Mutating a nanobody against the plasmid stabilization protein ParE

The target is ParE from Rhodobacterales: MKPWRLTPRAQDSLIDIALWTLDTFGPVQAELYEEELVARCTAAAEGRASTQDCALLLDDGAATGLRFTRAGEHFAVFLETEAEVIFVDFLHARTDLPARIAALRALRG

The starting nanobody, numbered sequentially along its chain: EVQLVESGGGVVQPGGSLRLSCVASRITYNLLLVAWYRQTPGNQRDWLATITVNGRTKYADSVKGRFTVSRDNAKNTVYLQMNSLRPEDTALYYCRDFFIGYWGQGTLVTVSS

Co-folded model of the target and the binder:
């Protein structure tokens, strides 16, 4: 089974999600939601999650090297190497996903 | 395995102060989002305060102005400074990183005259 890790951007996103959830729904919901997000990361790394190519989210369909899976109200965006799965961001499902994915692709170049 | 270990509890008089410590058992682990809780027998754990790796903080209304959370990244340690302590602050205090997910044994704070 592949290990997984978070980039600094993904860490910041999880922190922001936790703080927002804490403010909006309180600490119990914040803890439960963060546990769900971590469990989805594990499922994706172990090949137990449905994943899709981020190119499907771009208007021009250009290759990105990134995949995504649904994690609660977010999409967990990651790349996979032979050794590990690396999560690069968590994007709210209702955000401008094409713009956000294009920005993430640019940061990898 | 990574564990958070709480310490610094003790007996103090009302109006007194204590500083609790929360230390990761391995220095190489990055504590991203640490929260302090307390619990009295027969009750649910109450969230008190949270601090991020970048130093952002949030507090429950019940302790705002009296408790301060801080961190020392070089020591991989998070602190809870408790001032103006009251008998109702008597509890077992825990810290937890949201991403590690384990509860420690806690540290007991007793505030009594």
């Amino acid at each position: 089974m592949k290990p997984w890790r978070l980039t600094p951007r993904a860490q910041d996103s999880l922190i922001d999600i936790a703080l927002w959830t804490l403010d909006t729904f309180g600490p119990v919901q914040a803890e439960l939601y963060e546990e769900e997000l971590v469990a989805r990361c594990t499922a994706a790394a172990e090949g137990r999650a449905s994943t899709q190519d981020c190119a499907l989210l771009l208007d021009d369909g250009a290759a990105t090297g990134l995949r995504f899976t649904r994690a609660g109200e977010h999409f967990a965006v990651f790349l996979e190497t032979e050794a590990e799965v690396i999560f690069v961001d968590f994007l709210h499902a209702r955000t401008d996903l094409p713009a956000r994915i294009a920005a993430l692709r640019a940061l990898r170049g | 395995e990574v564990q958070l270990v709480e310490s610094g509890g003790g007996v103090v008089q009302p109006g007194g102060s204590l500083r609790l410590s929360c230390v990761a058992s391995r220095i190489t682990y990055n504590l991203l989002l640490v929260a302090w809780y307390r619990q009295t027998p027969g009750n649910q754990r109450d969230w008190l305060a949270t601090i991020t790796v970048n130093g952002r903080t949030k507090y429950a209304d019940s302790v705002k102005g009296r408790f301060t959370v801080s961190r020392d990244n070089a020591k991989n340690t998070v602190y809870l400074q408790m001032n103006s302590l009251r008998p109702e602050d008597t509890a077992l205090y825990y810290c937890r990183d949201f991403f590690i997910g384990y509860w420690g044994q806690g540290t007991l704070v007793t505030v009594s005259s």

All structures and outcomes here are computed predictions, not laboratory measurements.

Design 1 changes the nanobody's Lys58 to Trp, with the starting sequence as the baseline. This CDR2 lysine lies against the target's Leu19, Leu22 and Asp23, forming a salt bridge with the aspartate. True or false: the mutation would impair predicted recognition of ParE?

Prediction: True, recognition is impaired, and the baseline stays. The variant has no reliable pose, but losing the positive charge that pairs with Asp23 is a plausible cause.

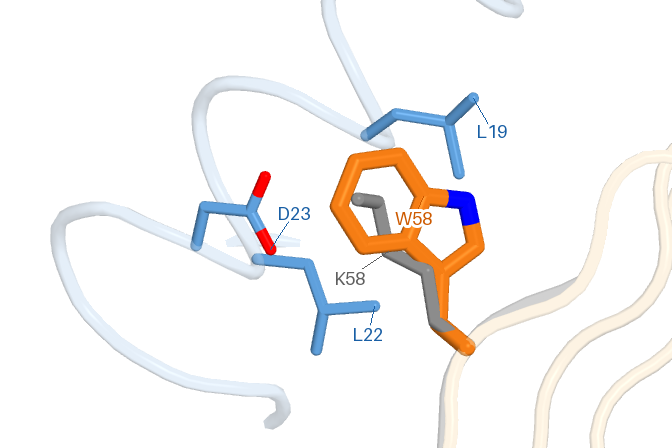
Lys58 to Trp, laid onto the baseline's pose near the target's Leu19, Leu22 and Asp23, with the old side chain gray, the new one orange and target residues blue. The close-ups each come from a single predicted structure, whose polar contacts are dashed; the text follows the consensus of the predictions, so the two can differ.

Design 2 combines Asn30 to Pro in CDR1, Arg56 to Glu in CDR2 and Phe99 to Ile in CDR3. Asn30 grazes the target's Gln11, Arg56 forms a salt bridge with its Asp16, and Phe99 rests on its Leu14, Glu34 and Val38. Is this a predicted gain, loss or wash?

Prediction: A gain, and all three mutations enter the baseline. Pro30 has no stable contact, Glu56 lies against Leu19, and Ile99 only brushes the phenylalanine's former partners. The nanobody's Leu33 picks up the target's Ala18. These contacts do not readily explain the gain, and no single mutation can take the credit.

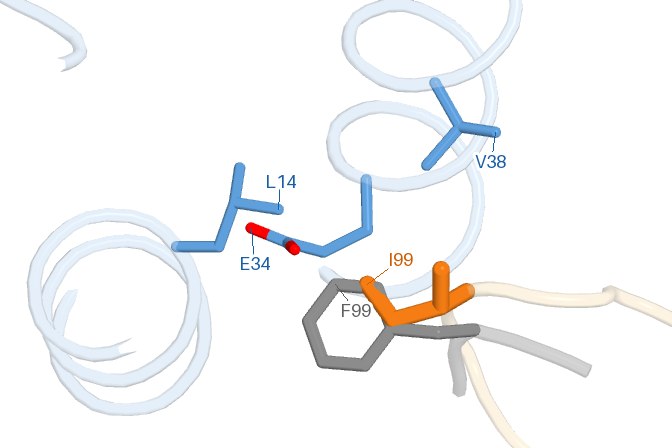
Phe99 to Ile beside the target's Leu14, Glu34 and Val38.

Design 3 makes Thr52 to Leu, Phe98 to Met and Ile99 to Lys. In CDR2, Thr52 sits on the target's Ile15 and Leu19. In CDR3, Phe98 meets its Glu31 and Glu34, while Ile99 skims Leu14, Glu34 and Val38. Which way does predicted affinity shift?

Prediction: Sharply downward, so the baseline holds. No dependable pose emerges. Losing the aromatic ring or placing a charge near hydrophobic residues could hurt, but the effects cannot be separated.

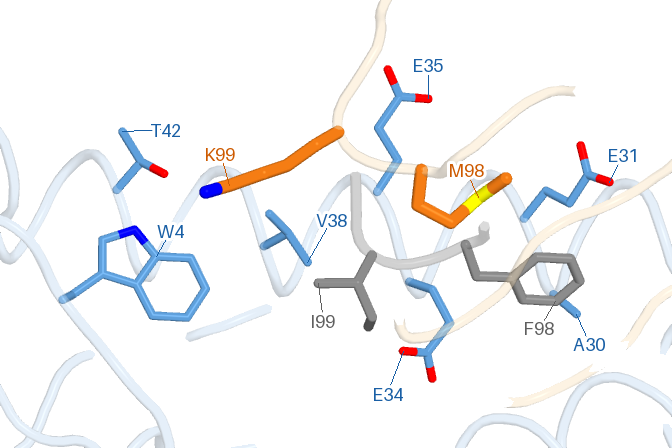
Phe98 to Met and Ile99 to Lys, with target residues including Glu31, Glu34 and Val38.

Design 4 makes Leu33 to Tyr, Arg96 to Tyr and Ile99 to Phe. Leu33 in CDR1 touches the target's Ile15 and Ala18, Arg96 in CDR3 forms salt bridges with its Glu31 and Glu35, and Ile99 lightly meets Leu14, Glu34 and Val38. Is the variant expected to bind more weakly or more strongly than the baseline?

Prediction: Far more weakly, most likely, and it is dropped. Its placement is uncertain. Three aromatic rings may crowd the interface, and tyrosine cannot replace arginine's charge.

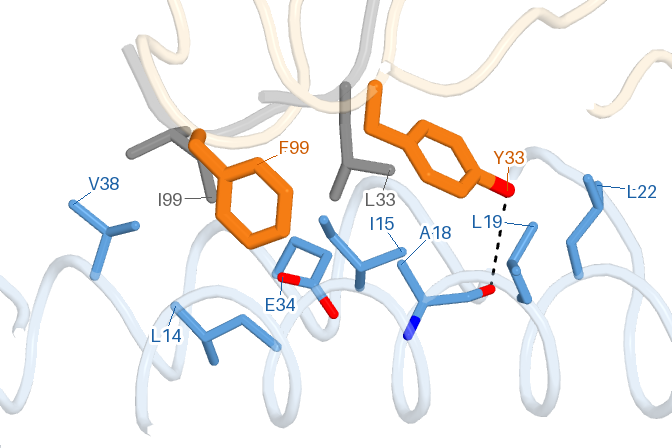
Leu33 to Tyr and Ile99 to Phe, with target residues including Ile15, Ala18 and Val38.

Design 5 changes only Leu33 to Val, shortening the side chain that meets the target's Ile15 and Ala18. Does this weaken or strengthen predicted binding?

Prediction: Neither, and the baseline keeps leucine. Valine reaches the same partners, and the neighboring nanobody residue Leu32 gains contact with Ile15. A smaller hydrophobic group appears sufficient here.

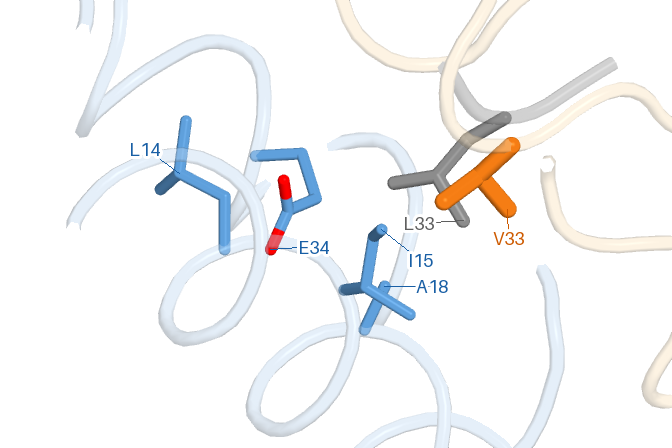
Leu33 to Val near the target's Leu14, Ile15, Ala18 and Glu34.

Design 6 combines Pro30 to Ile, Glu56 to Lys and Ile99 to Phe. Pro30 has no regular partner, Glu56 rests on the target's Leu19, and Ile99 grazes its Leu14, Glu34 and Val38. Is the variant expected to hold on as well as the baseline?

Prediction: No, it holds on much less well and is set aside. With no trustworthy pose, the cause is unresolved: a more flexible CDR1, the charge reversal and the larger ring are all candidates.

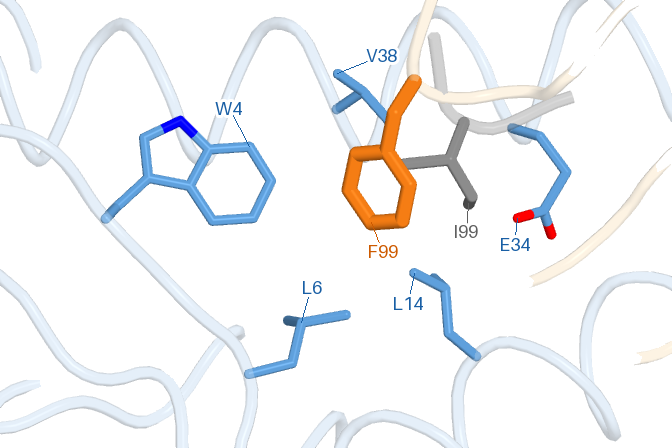
Ile99 to Phe, with target residues including Leu14, Glu34 and Val38.

Design 7 changes Glu56 to Leu, making the nanobody side chain beside the target's Leu19 hydrophobic. True or false: this would impair predicted recognition?

Prediction: True, and Glu56 stays. Leucine still touches Leu19, so the contacts do not explain the decline. Pairing hydrophobic residues is no guarantee of improvement.

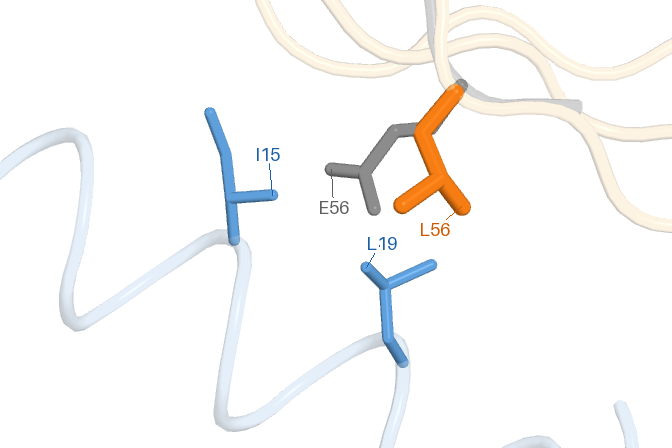
Glu56 to Leu beside the target's Ile15 and Leu19.

Design 8 changes Phe98 to Ile, replacing the CDR3 ring that lies against the target's Glu31 and Glu34. Gain, loss or wash for modelled binding?

Prediction: A large loss, so Phe98 remains. Isoleucine keeps only Glu34, and the nanobody's framework Tyr37 loses its hydrogen bond and packing with Glu31. A broad, flat ring probably covers this helix better than a compact, branched side chain.

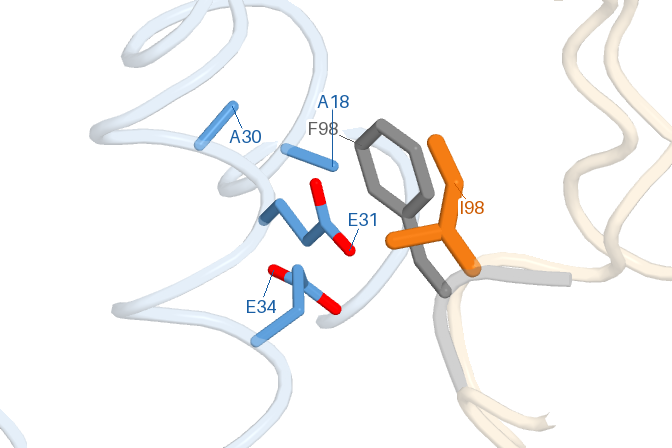
Phe98 to Ile near the target's Ala18, Ala30, Glu31 and Glu34.

Design 9 changes Lys58 to Arg. The lysine runs along the target's Leu19 and Leu22 and pairs with its Asp23. In which direction does predicted affinity move?

Prediction: Upward, and Arg58 joins the baseline. It keeps the same partners and the salt bridge. Its flat guanidinium group may engage Asp23 better while its long stem covers the leucines. The nanobody's Tyr37 loses contact with Glu31, suggesting that this interaction is dispensable.

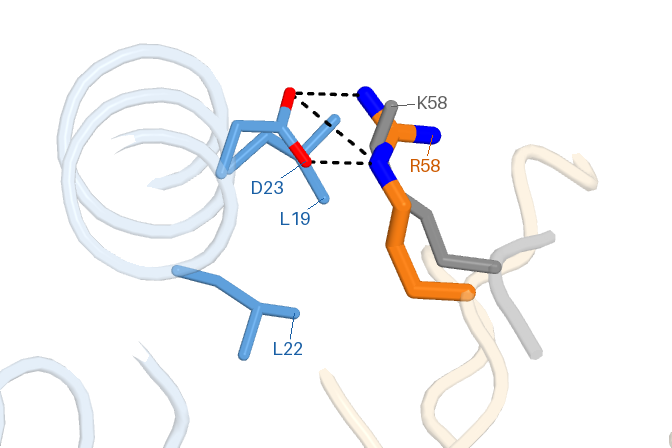
Lys58 to Arg beside the target's Leu19, Leu22 and Asp23.

Design 10 changes Ile100 to Arg, at a CDR3 position with no consistent target contact. Should modelled binding be weaker or stronger?

Prediction: Probably neither, and the baseline is unchanged. Arginine finds no lasting partner either, which likely explains why the added charge matters so little. Elsewhere, the nanobody's Leu32 gains contact with the target's Ile15.

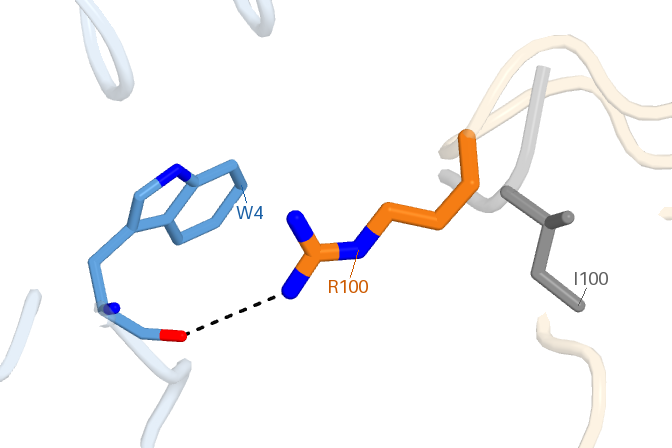
Ile100 to Arg, shown with the target's Trp4.

Design 11 changes Arg58 to His. The arginine spans the target's Leu19, Leu22 and Asp23, with a salt bridge to the last. Does this weaken or strengthen predicted binding?

Prediction: It weakens binding greatly, and Arg58 stays. Histidine retains only Leu19, which the nanobody's Glu56 no longer touches. Shorter and mostly uncharged, histidine seems unable to pair with Asp23. New contacts elsewhere, including a restored hydrogen bond from Tyr37 to the target's Glu31, do not compensate.

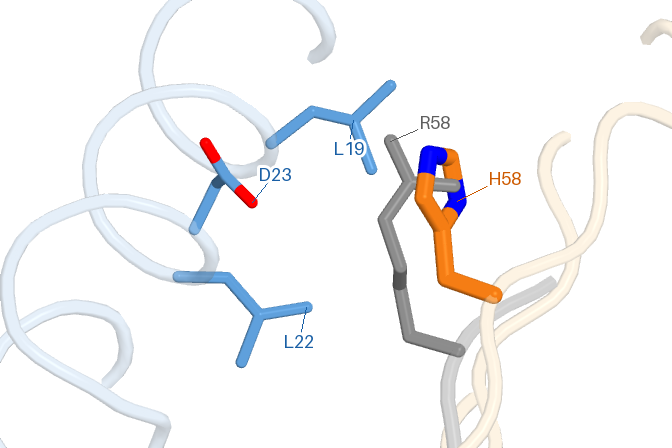
Arg58 to His beside the target's Leu19, Leu22 and Asp23.

Design 12 changes Glu56 to Met, again at the position facing the target's Leu19. Is the variant expected to hold on as well as before?

Prediction: Yes, about as well, and the baseline keeps Glu56. Methionine also rests on Leu19, so negative charge appears unnecessary. Glutamate and methionine are both longer and more flexible than leucine, which may suit this spot.

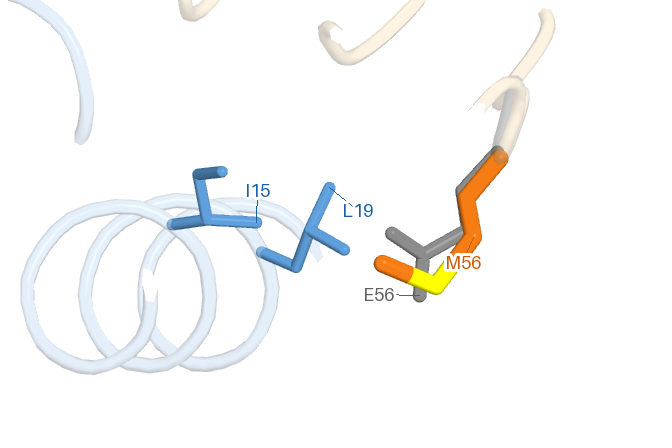
Glu56 to Met beside the target's Ile15 and Leu19.

Design 13 tries Leu33 to Val in the baseline that now carries Arg58. Here Leu33 only brushes the target's Ala18 and Glu34. True or false: the mutation would impair predicted recognition?

Prediction: False, recognition improves, and Val33 enters the baseline. Valine settles against Ile15 and Ala18. The nanobody's Leu32, Phe98 and Ile99 gain contact with the target's Ile15, Ala18 and Trp4, respectively, although Arg96 loses its salt bridge to Glu31. The smaller residue may let the loops seat more closely. The same mutation was neutral alongside Lys58, so its value seems to depend on context.

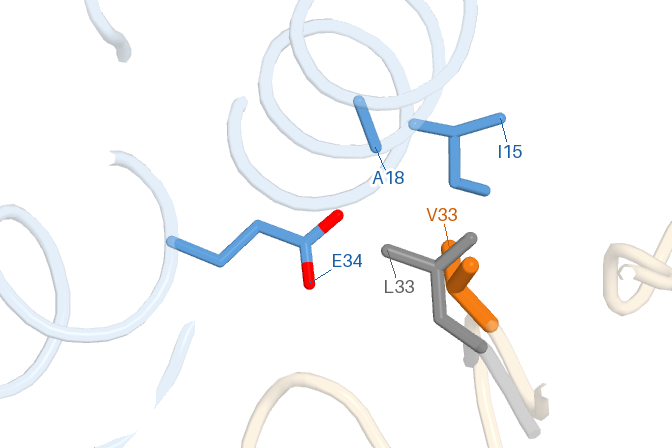
Leu33 to Val near the target's Ile15, Ala18 and Glu34.

Design 14 makes Asn54 to Ser, Arg58 to Phe and Phe98 to Leu. Asn54 in CDR2 grazes the target's Ile15, Arg58 covers its Leu19 and Leu22 and pairs with Asp23, and Phe98 now contacts its Leu14, Ala18, Glu34 and Val38. Predicted gain, loss or wash?

Prediction: A large loss, leaving the baseline as it is. The variant cannot be placed with confidence. Removing the charge at 58 and the ring at 98 each echoes an earlier setback, though their shares here are unknown.

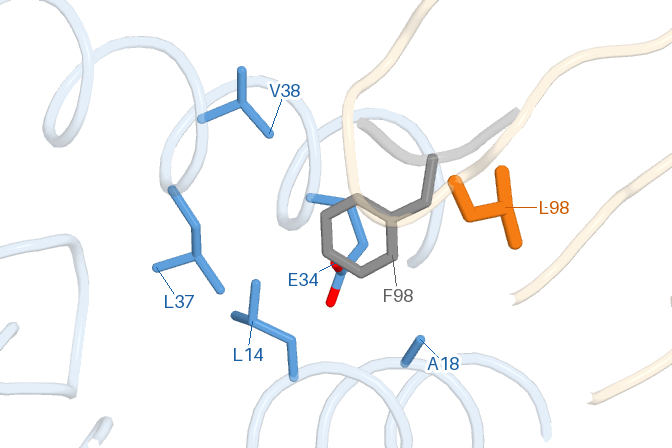
Phe98 to Leu among the target's Leu14, Ala18, Glu34, Leu37 and Val38.

Design 15 changes Asn54 to Tyr, enlarging a residue that only skims the target's Ile15. Which way does predicted affinity shift?

Prediction: In neither direction, so Asn54 stays. Tyrosine lies against the target's Asp12 and Ile15 and forms a hydrogen bond with Asp12. That bond may merely replace one with water, bringing little net benefit.

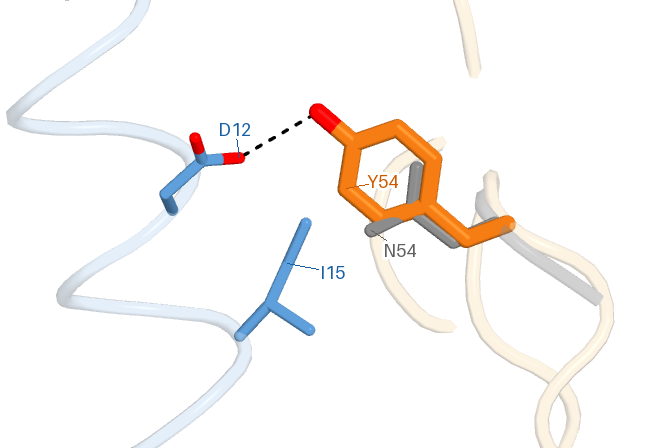
Asn54 to Tyr beside the target's Asp12 and Ile15.

Design 16 changes Arg58 to Val, at the position that contacts the target's Leu19 and Leu22 and forms the salt bridge with Asp23. Is weaker or stronger binding expected?

Prediction: Much weaker, most likely, and the baseline stands. Valine reaches only Leu22, and the nanobody's Phe98 loses the target's Leu14. As with tryptophan and histidine, the result suggests a need for a long, positively charged side chain.

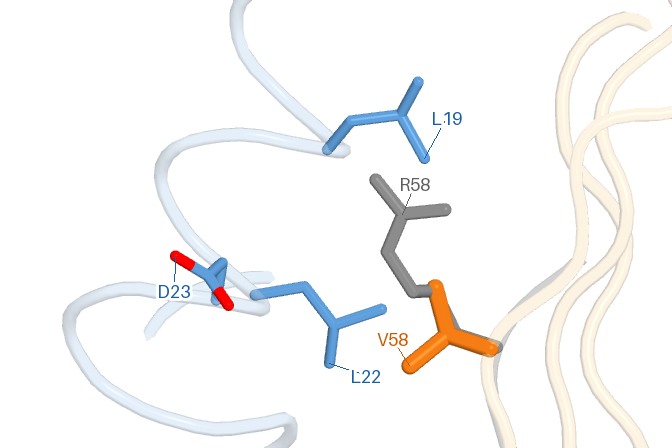
Arg58 to Val beside the target's Leu19, Leu22 and Asp23.

Design 17 combines Val33 to Leu, Asn54 to Tyr and Ile99 to Phe. Val33 sits on the target's Ile15 and Ala18, Asn54 brushes Ile15, and Ile99 rests on its Trp4. Does this weaken or strengthen modelled binding?

Prediction: It weakens binding, and none of the mutations is kept. Leu33 retains only Ile15, and Tyr54 again bonds to Asp12. Phe99 takes up Leu14 and Val38 while Phe98 loses both, so the rings may compete for one patch. Tyr54 was neutral alone, which points tentatively to positions 33 and 99.

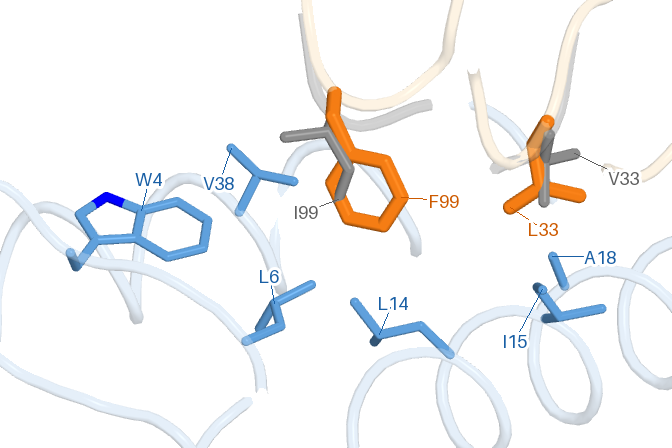
Ile99 to Phe and Val33 to Leu, with target residues including Leu14, Ile15, Ala18 and Val38.

Design 18 changes Leu32 to Met, in CDR1 against the target's Gln11 and Ile15. Is the variant expected to hold on as well as the baseline?

Prediction: No, far less well, so Leu32 stays. Methionine keeps both partners and adds the target's Leu6, while the nanobody's Tyr37 and Arg96 regain polar contacts with Glu31. However, Phe98 loses Leu14 and Val38. The longer side chain may nudge the nanobody into a poorer position.

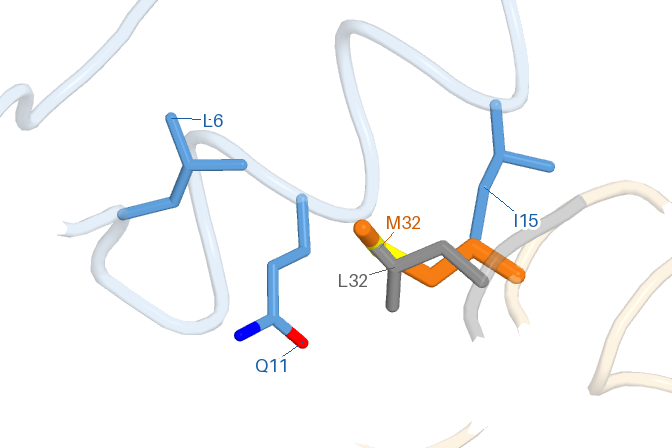
Leu32 to Met near the target's Leu6, Gln11 and Ile15.

Design 19 makes Val33 to Ile, Glu56 to Lys and Arg58 to Lys. Val33 touches the target's Ile15 and Ala18, Glu56 its Leu19, and Arg58 its Leu19, Leu22 and, through a salt bridge, Asp23. True or false: these mutations would impair predicted recognition?

Prediction: True, severely, and the baseline is retained. Both lysines preserve their positions' contacts, but Ile33 misses Ala18, and Phe98 shifts from Leu14 and Val38 toward Glu31. Poorer seating is plausible, though no mutation can be singled out.

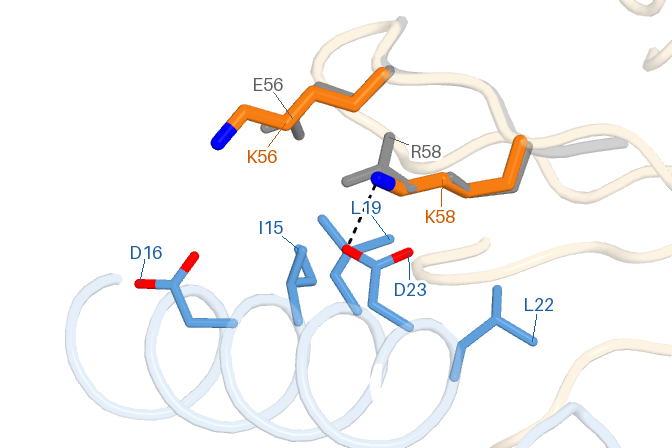
Arg58 to Lys and Glu56 to Lys, with target residues including Asp16, Leu19, Leu22 and Asp23.

The best overall is design 13, carrying Asn30 to Pro, Leu33 to Val, Arg56 to Glu, Lys58 to Arg and Phe99 to Ile. It is predicted to bind far better than the start, with a confidently modelled interface.

Its sequence is: EVQLVESGGGVVQPGGSLRLSCVASRITYPLLVVAWYRQTPGNQRDWLATITVNGETRYADSVKGRFTVSRDNAKNTVYLQMNSLRPEDTALYYCRDFIIGYWGQGTLVTVSS

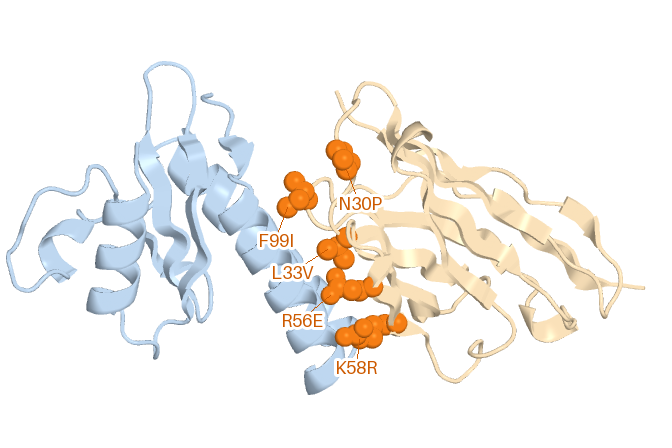
The whole final complex, with the target pale blue, the nanobody pale orange and the side chains that differ from the start as orange spheres.

Against ParE, the predictions favor close packing on its helices, flanked by positive charges that meet its acidic residues. Nanobody position 58 needs a long, positive side chain, preferably arginine, to cross the target's Leu19 and Leu22 and pair with Asp23. Position 98 favors phenylalanine against Leu14, Ala18, Glu34 and Val38. In CDR1, leucine at 32 and a small valine at 33 suit the surface formed by Gln11, Ile15 and Ala18.

Supporting contacts come from Arg96, paired with the target's Glu35, from Ile99 on its Trp4, and from Trp47, Thr50 and Thr52 along the helix bearing Ile15 and Leu22, though none was tested alone. Position 56 accepts glutamate or methionine, while 54 and 100 tolerate the single changes tried.

The predictions argue against uncharged residues at 58, losing the ring at 98, methionine at 32 and leucine at 56. They also discourage chasing added contacts, such as Tyr37 with the target's Glu31, when Phe98 leaves its hydrophobic patch in exchange.